# Reading a minibinder interface on an NLP/P60 family protein

The target is an NLP/P60 family protein (putative secreted protein): MSALNRVPSLMARAGTASALTLAAVGGSVVVPGAAAEAAAASHATKALKIAASKKGAPYRWGATGPHRFDCSGLTLYSFKKAGKKLPRTAAQQYNKTSRVSVRHRKAGDLVFFHSGSSVYHVGIYAGKGRIWHAPKTGAVVRLEKIWTSSVWYGRVK

The starting binder has 64 residues: QDDEEQKDHKRFMKAMKASGGKSSSSMASFKKVNGTPFTPEEIQRGMEDYMFERAMEKAAKKSQ

Co-folded model of the target and the binder:
């Protein structure tokens, strides 16, 4: 009784597919795509909250936290604390994430600033056209409006 | 270690500015304060920081 009634949302998402293949309560078969998507969303939401919690932390080139960050150090730290490993540089992070369109961007997606094919900066999308980022020497981790259209969005898998 | 890395960052940014943003042969011979070469990862992070600062300078001039 109690175990079967505790996973209604998974059954709803699998309405066109066989319900038996989606019964995941207690170690039954899980639809891998749905579970992976949910886990990715959970990690991204957690990483965004972690980045926001570092508001005011000073920028330091080479730093990956917990008290000072460079741009990709903040994203690396935030996702690491959320259970996902990212590579060290902004360019490497772009190459490791799945590109998403502006229309499908979500809070927790990475925002990569670029000039031509060169990625040079990264922040975490906070919704409403804003990012949390560590900008440069002399600045602090802050929430800022995205100031250019020369950006790409990447989703941590 | 933090103080040394800040000095290295300053040296990197100064060299990048002097070279006009070219990282190839001029950066290959460039050294950290302790005499060792920058690693490829350090060069990439430094290039990213240099390009960001350049982008912010250009944005500031446009707003005037």
């Amino acid at each position: 009784m109690s175990a079967l009634n505790r996973v209604p949302s998974l059954m709803a998402r699998a309405g066109t597919a066989s319900a038996l293949t989606l019964a995941a309560v207690g170690g039954s078969v899980v639809v891998p795509g749905a579970a992976a998507e949910a886990a990715a969303a959970s990690h991204a939401t957690k990483a965004l909250k972690i980045a926001a919690s570092k508001k005011g932390a000073p920028y330091r080139w080479g730093a990956t936290g917990p008290h000072r960050f460079d741009c990709s150090g903040l994203t690396l730290y935030s996702f690491k604390k959320a259970g996902k490993k990212l590579p060290r540089t902004a360019a490497q992070q772009y190459n490791k994430t799945s590109r998403v369109s502006v229309r499908h961007r979500k809070a927790g997606d990475l925002v990569f600033f670029h000039s031509g094919s060169s990625v040079y900066h990264v922040g975490i999308y906070a919704g409403k056209g804003r990012i949390w980022h560590a900008p440069k020497t002399g600045a602090v981790v802050r929430l800022e409006k995205i100031w250019t259209s020369s950006v790409w969005y990447g989703r941590v898998k | 270690q933090d103080d040394e890395e800040q000095k290295d960052h300053k040296r990197f940014m100064k060299a990048m500015k002097a070279s006009g943003g070219k990282s190839s042969s001029s950066m290959a011979s460039f050294k950290k304060v302790n005499g060792t070469p920058f690693t490829p990862e350090e060069i990439q992070r430094g290039m990213e920081d240099y390009m960001f600062e350049r982008a912010m300078e250009k944005a500031a001039k446009k707003s005037q």

The target site includes loop residues Y59 to G62, D70, R88, T89, P135 to T137 and W147, helical A90 and A91, and the strand segment S118 to H121. The binder faces it with helices 1 and 3 and a loop. Every structure and binding outcome here comes from computation, not experiment.

All mutations are in the binder. Each mutant is built on and compared with the incumbent, the best design so far.

## E5L+A59K

What happens when helix 1 trades an acid for leucine and helix 3 acquires a lysine?

Prediction: A gain, and both mutations are carried forward. L5 keeps the contact with target W61 and also reaches G62. K59 rests against target W147, where alanine had no steady partner. Both probably add nonpolar contact with a tryptophan, though their contributions cannot be separated.

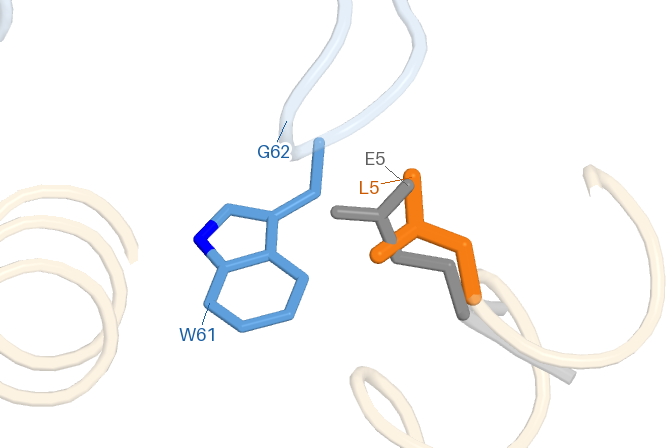
E5L beside target W61 and G62, with the old side chain gray, the new one orange and target residues blue. In every panel, a dashed line is a polar contact in that particular model; only those that persist from model to model count as bonds in the text.

## H9V+M51S+F52V

How does the binder fare with three smaller side chains?

Prediction: A large loss. V9 still meets target W61, but on helix 3, S51 gives up target S118, and V52 keeps Y120 and H121 while losing P135, K136 and W147. The thinner coverage probably outweighs new polar contacts elsewhere.

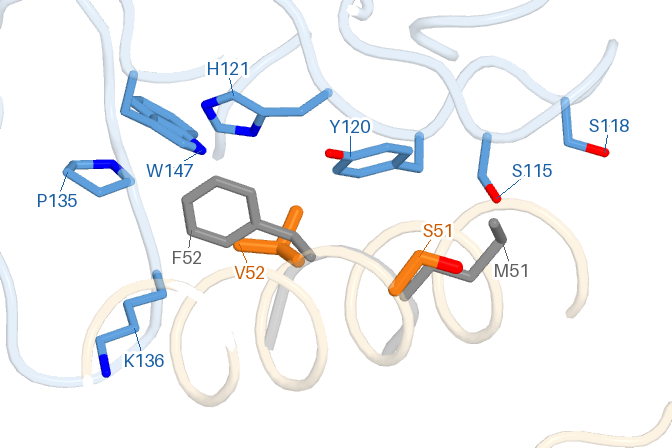
F52V and M51S near target S118, Y120, H121 and W147.

## Q44K+E48D+E53R

What follows from shortening one acid and adding positive charges along helix 3?

Prediction: This mutant binds far worse in the model. E48 hydrogen-bonds to the backbone of target A90 and A91, whereas D48, a carbon shorter, loses those bonds. K44 finds the backbone of target V119, and position 53 stays marginal. The missing glutamate bonds are a plausible cause.

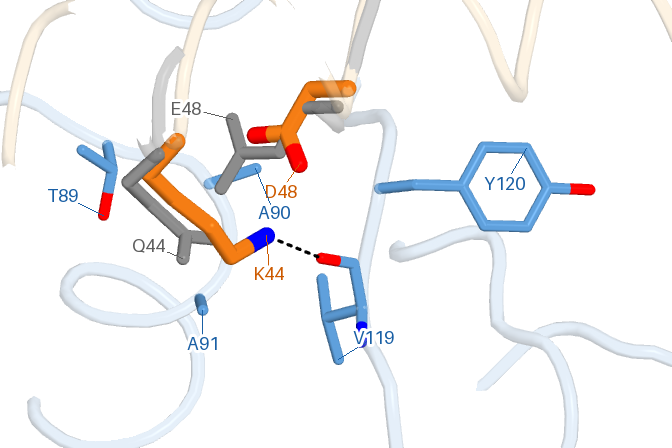
E48D and Q44K with target T89, A90, A91 and V119.

## H9D+E53D

Does aspartate suit these positions in helices 1 and 3?

Prediction: The pair is deleterious. D9 stays against target W61 and adds a hydrogen bond to T137, while D53 only grazes target K136. Binder L5, however, loses W61. Histidine may be a better neighbor for that ring than a carboxylate.

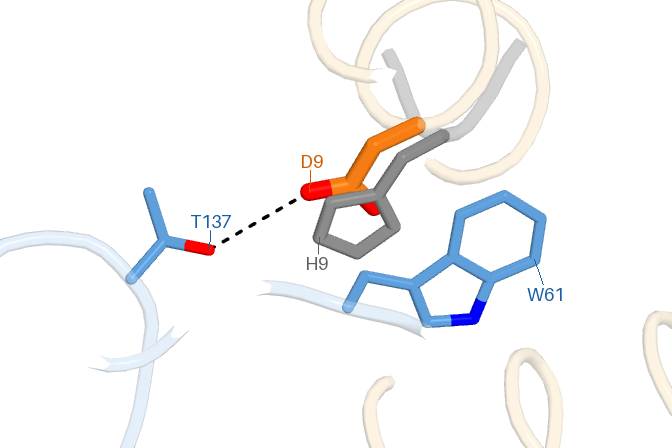
H9D with target W61 and T137.

## R45Q+F52Q

Can glutamine stand in for both an arginine and a phenylalanine?

Prediction: The mutant is less likely to bind, by the model. Q45 lacks the arginine's salt bridge with target D70 and its contact with W61. Q52 hydrogen-bonds to the backbone of target P135 but leaves K136 and W147. One new bond apparently cannot repay these losses.

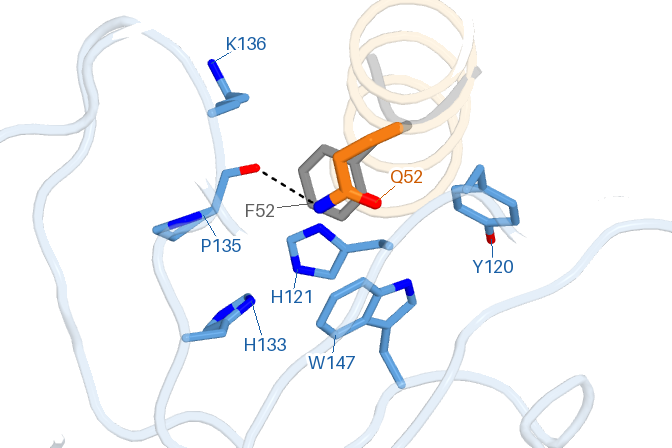
F52Q among target Y120, H121, P135 and W147.

## F38Y+E48L

What if the loop gains a hydroxyl and position 48 becomes hydrophobic?

Prediction: A large loss, with no reliable placement of the binder. In the incumbent, F38 only brushes target W61, while E48 bonds to the backbone of target A90 and A91. Leucine's side chain cannot form such bonds, making it the likelier culprit.

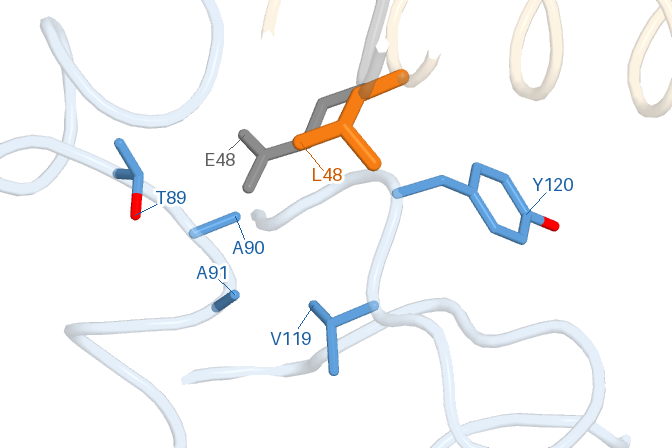
E48L near target A90, A91 and Y120.

## R45F+F52A

Can helix 3 carry its aromatic ring at position 45 instead of 52?

Prediction: The exchange destabilizes the modelled complex. F45 lies against target W61, G62 and R88 but cannot form a salt bridge with D70. A52 retains only target Y120. The relocated ring seems unable to cover for both original side chains.

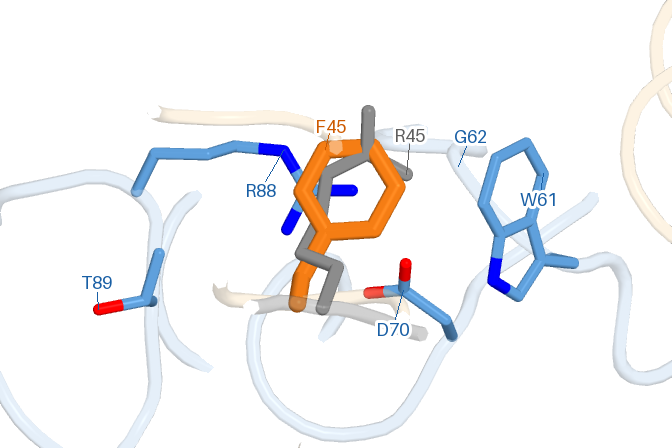
R45F with target W61, G62, D70 and R88.

## Q44Y+F52Y

How do two tyrosines on helix 3 perform?

Prediction: Far worse binding is expected. Y44 has only a faint contact with target T89, where glutamine sat closely, and Y52 keeps all the phenylalanine's partners. The contacts do not explain a loss this large.

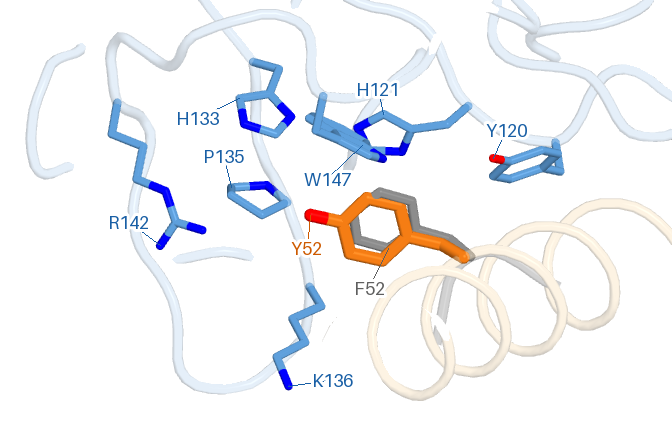
F52Y among target Y120, H121, P135, K136 and W147.

## F38M+F52S

What comes of replacing phenylalanines in the loop and helix 3?

Prediction: A loss. M38 skims target W61 much as F38 does, but S52 holds only target Y120. Binder M56 picks up target P135 and K136, and binder K59 pairs with target E144, apparently without making up for the missing ring.

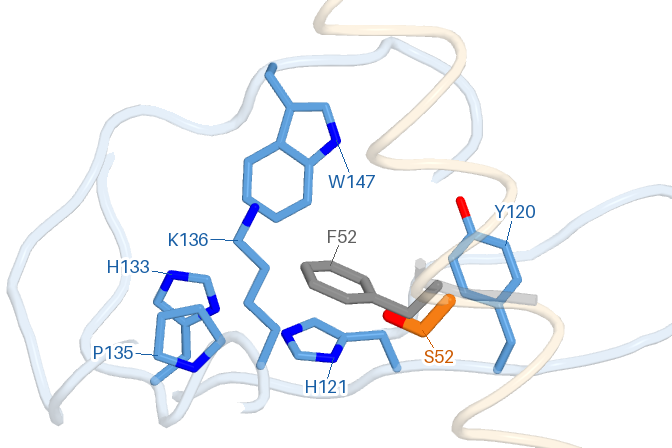
F52S near target Y120, H121, P135 and W147.

## E41D+E48I+E53R

How does helix 3 respond when three glutamates change?

Prediction: The mutations are strongly deleterious, and the model cannot settle on a binding arrangement. In the incumbent, E41 leans on target R88 and E53 lies at the fringe. Isoleucine cannot reproduce the bonds from E48 to the target backbone, a likely but unisolated cause.

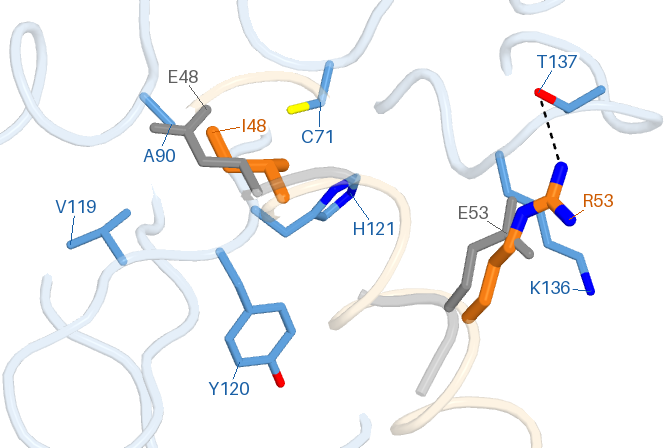
E48I and E53R near target A90, Y120, K136 and T137.

## E42S+R45E+E53F

What does a charge reversal at 45 do, alongside two peripheral changes?

Prediction: The mutant is much less likely to bind, by the model. E45 gains a salt bridge with target R88 but puts negative charge near D70, the arginine's former partner. S42 remains marginal, and F53 has no steady contact. Complementing target D70 may matter more than complementing R88.

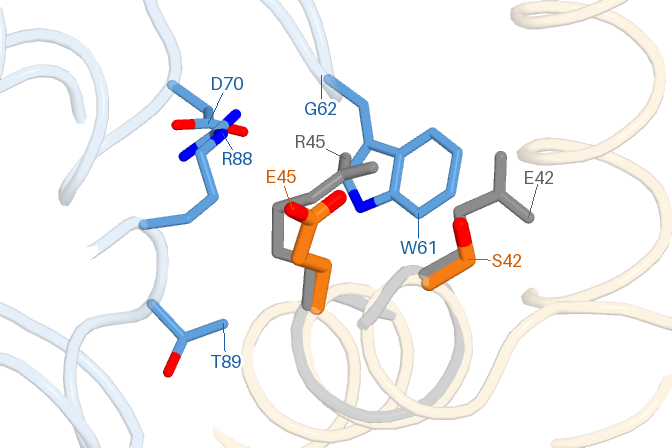
R45E and E42S with target W61, D70 and R88.

## Q6M+D8N+G46D

What happens when positions around the target's R60 and W61 change together?

Prediction: Worse binding. On helix 1, M6 contacts target W61 where glutamine contacted R60, and N8 has no steady partner. On helix 3, D46 meets target W61. Losing R60 or placing charge against the ring could be costly, but the contacts do not settle it.

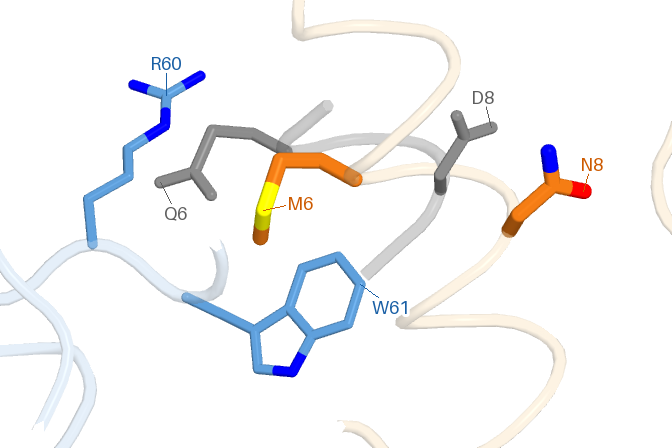
Q6M and D8N near target R60 and W61.

## E48Y+F52E

Can the acid and the aromatic ring on helix 3 trade places?

Prediction: The swap greatly destabilizes the complex, leaving no trustworthy model of the interface. Tyrosine is probably a poor fit for the target backbone at A90 and A91, while glutamate would bring charge to a patch lined by target Y120, P135 and W147.

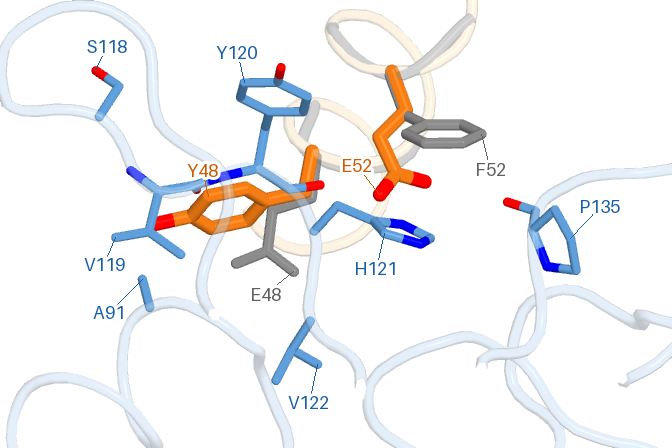
F52E and E48Y overlaid on the incumbent's pose, near target A91, Y120, H121 and P135.

## R45A+F52L

Are alanine and leucine enough at these helix 3 positions?

Prediction: A large loss. A45 touches target W61 and hydrogen-bonds to it through the binder's backbone, but D70 and R88 are lost. L52 keeps target Y120 and H121 without reaching P135, K136 or W147. Hydrophobicity alone may not replace the ring's breadth.

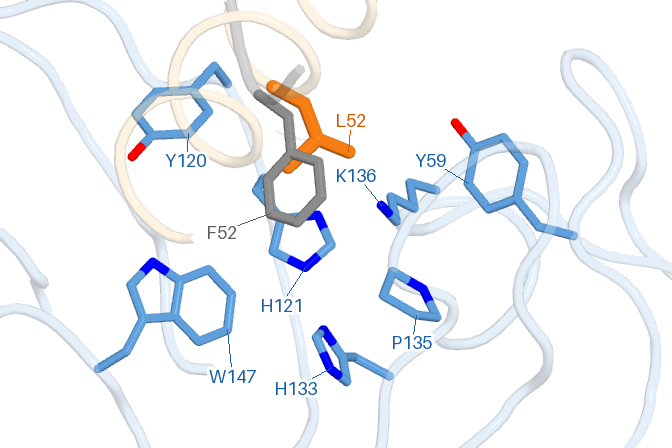
F52L among target Y120, H121, P135 and W147.

## E42Q+G46A+D49S

What results from removing two acids and replacing a glycine in helix 3?

Prediction: The mutant binds better in the model and becomes the incumbent, keeping all three mutations. Q42 and A46 sit against target W61, which their predecessors only grazed. S49 gives up a hydrogen bond to target Y59 and only skims W61. Elsewhere, binder D3 pairs with target R60, and binder Q6 and F38 engage W61. A snugger, less charged setting for the tryptophan may help, as may alanine's preference for helices.

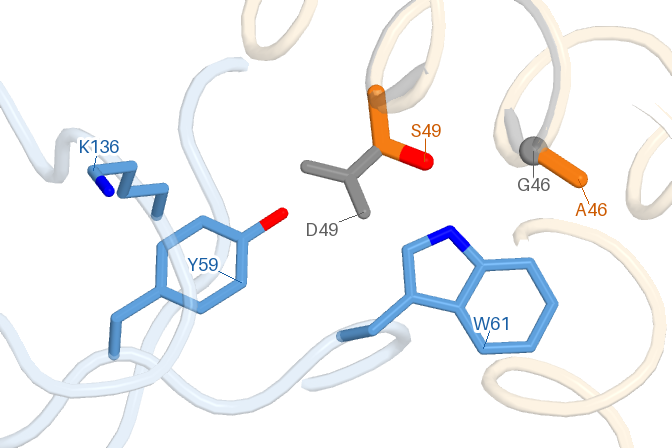
D49S and G46A with target Y59, W61 and K136.

## K10A+S29K+K58E

What is the effect of changing one charge on each helix?

Prediction: The set is neutral, so the incumbent stays. None of these positions has a steady target contact before or after, which probably explains the indifference.

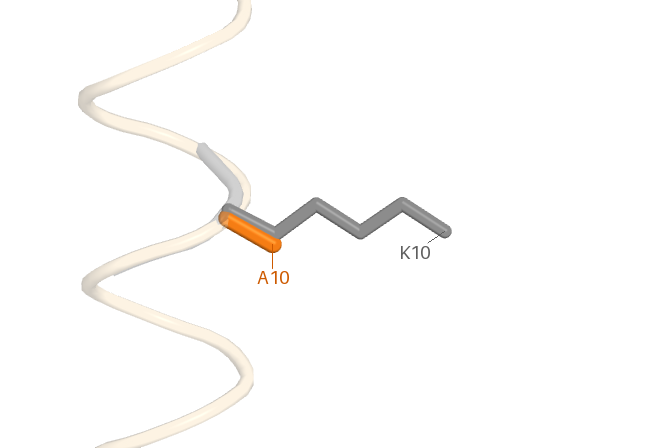
K10A, with no target residue close enough to be drawn.

## R45L+E48V+F52N

How does helix 3 fare with two aliphatic residues and an amide?

Prediction: Binding is expected to be far worse. L45 keeps target W61, R88 and T89 but loses the D70 salt bridge, and V48 loses the bonds to target A90 and A91. N52 hydrogen-bonds to target H121 and the P135 backbone while leaving K136 and W147. Any of these losses could contribute.

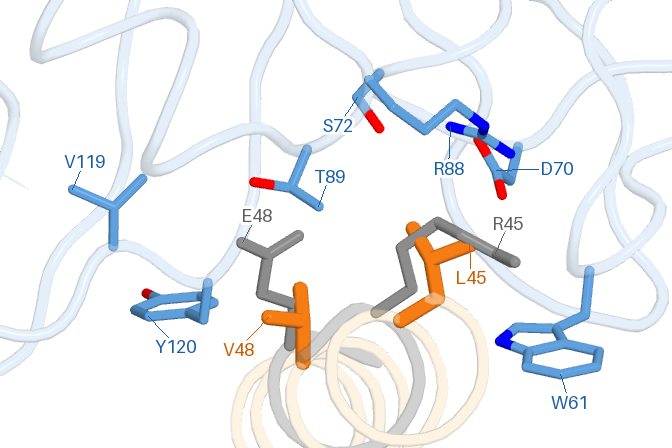
R45L and E48V near target W61, D70, R88 and Y120.

## H9F+N34F

What do added phenylalanines in helix 1 and the loop bring?

Prediction: A loss. F9 contacts target W61 as histidine does, and position 34 still has no steady partner. The contacts offer no clear explanation.

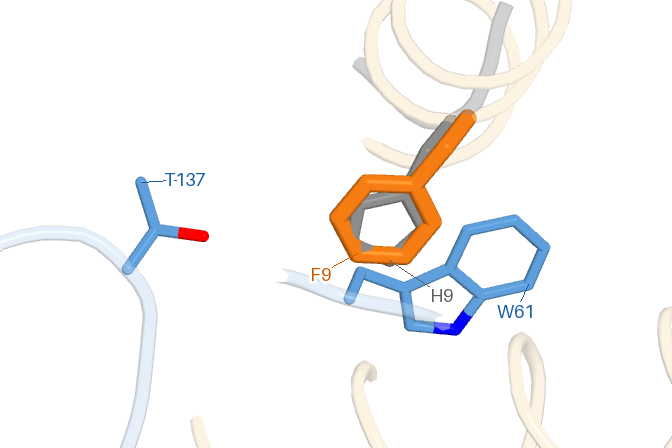
H9F with target W61 and T137.

## The resulting design

The best design carries E5L+E42Q+G46A+D49S+A59K. It is predicted to bind far better than the start, and its interface is modelled with confidence.

Its sequence: QDDELQKDHKRFMKAMKASGGKSSSSMASFKKVNGTPFTPEQIQRAMESYMFERAMEKKAKKSQ

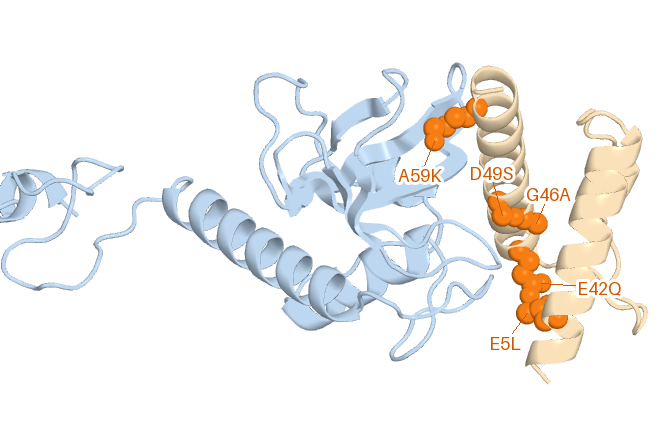
The whole complex, with the target pale blue, the binder pale orange and side chains that differ from the start as orange spheres.

## What this target wants from a binder

The predictions favor keeping three residues on binder helix 3. R45 provides a long, positive side chain that lies against target W61 and pairs with D70. E48 provides an acid long enough to reach the backbone of target A90 and A91. F52 provides a ring spanning target Y120, H121, P135, K136 and W147. Every mutant altering any of these is predicted to bind worse, although each carries more than one mutation.

Around that core, the predictions favor mostly uncharged neighbors for target W61: binder L5, H9, F38, Q42 and A46, with serine at 49. Binder D2, D3 and Q6 attend to target R60, while binder M56 and K59 cover target W147. The gains come from groups of mutations, so no single one earns the credit.

The predictions argue against shortening E48 or making it hydrophobic, removing or reversing the charge of R45, and replacing F52 with a smaller or polar residue. Extra aromatic rings and new hydrogen bonds are no guarantee of a predicted gain, particularly when they come at the expense of those core contacts.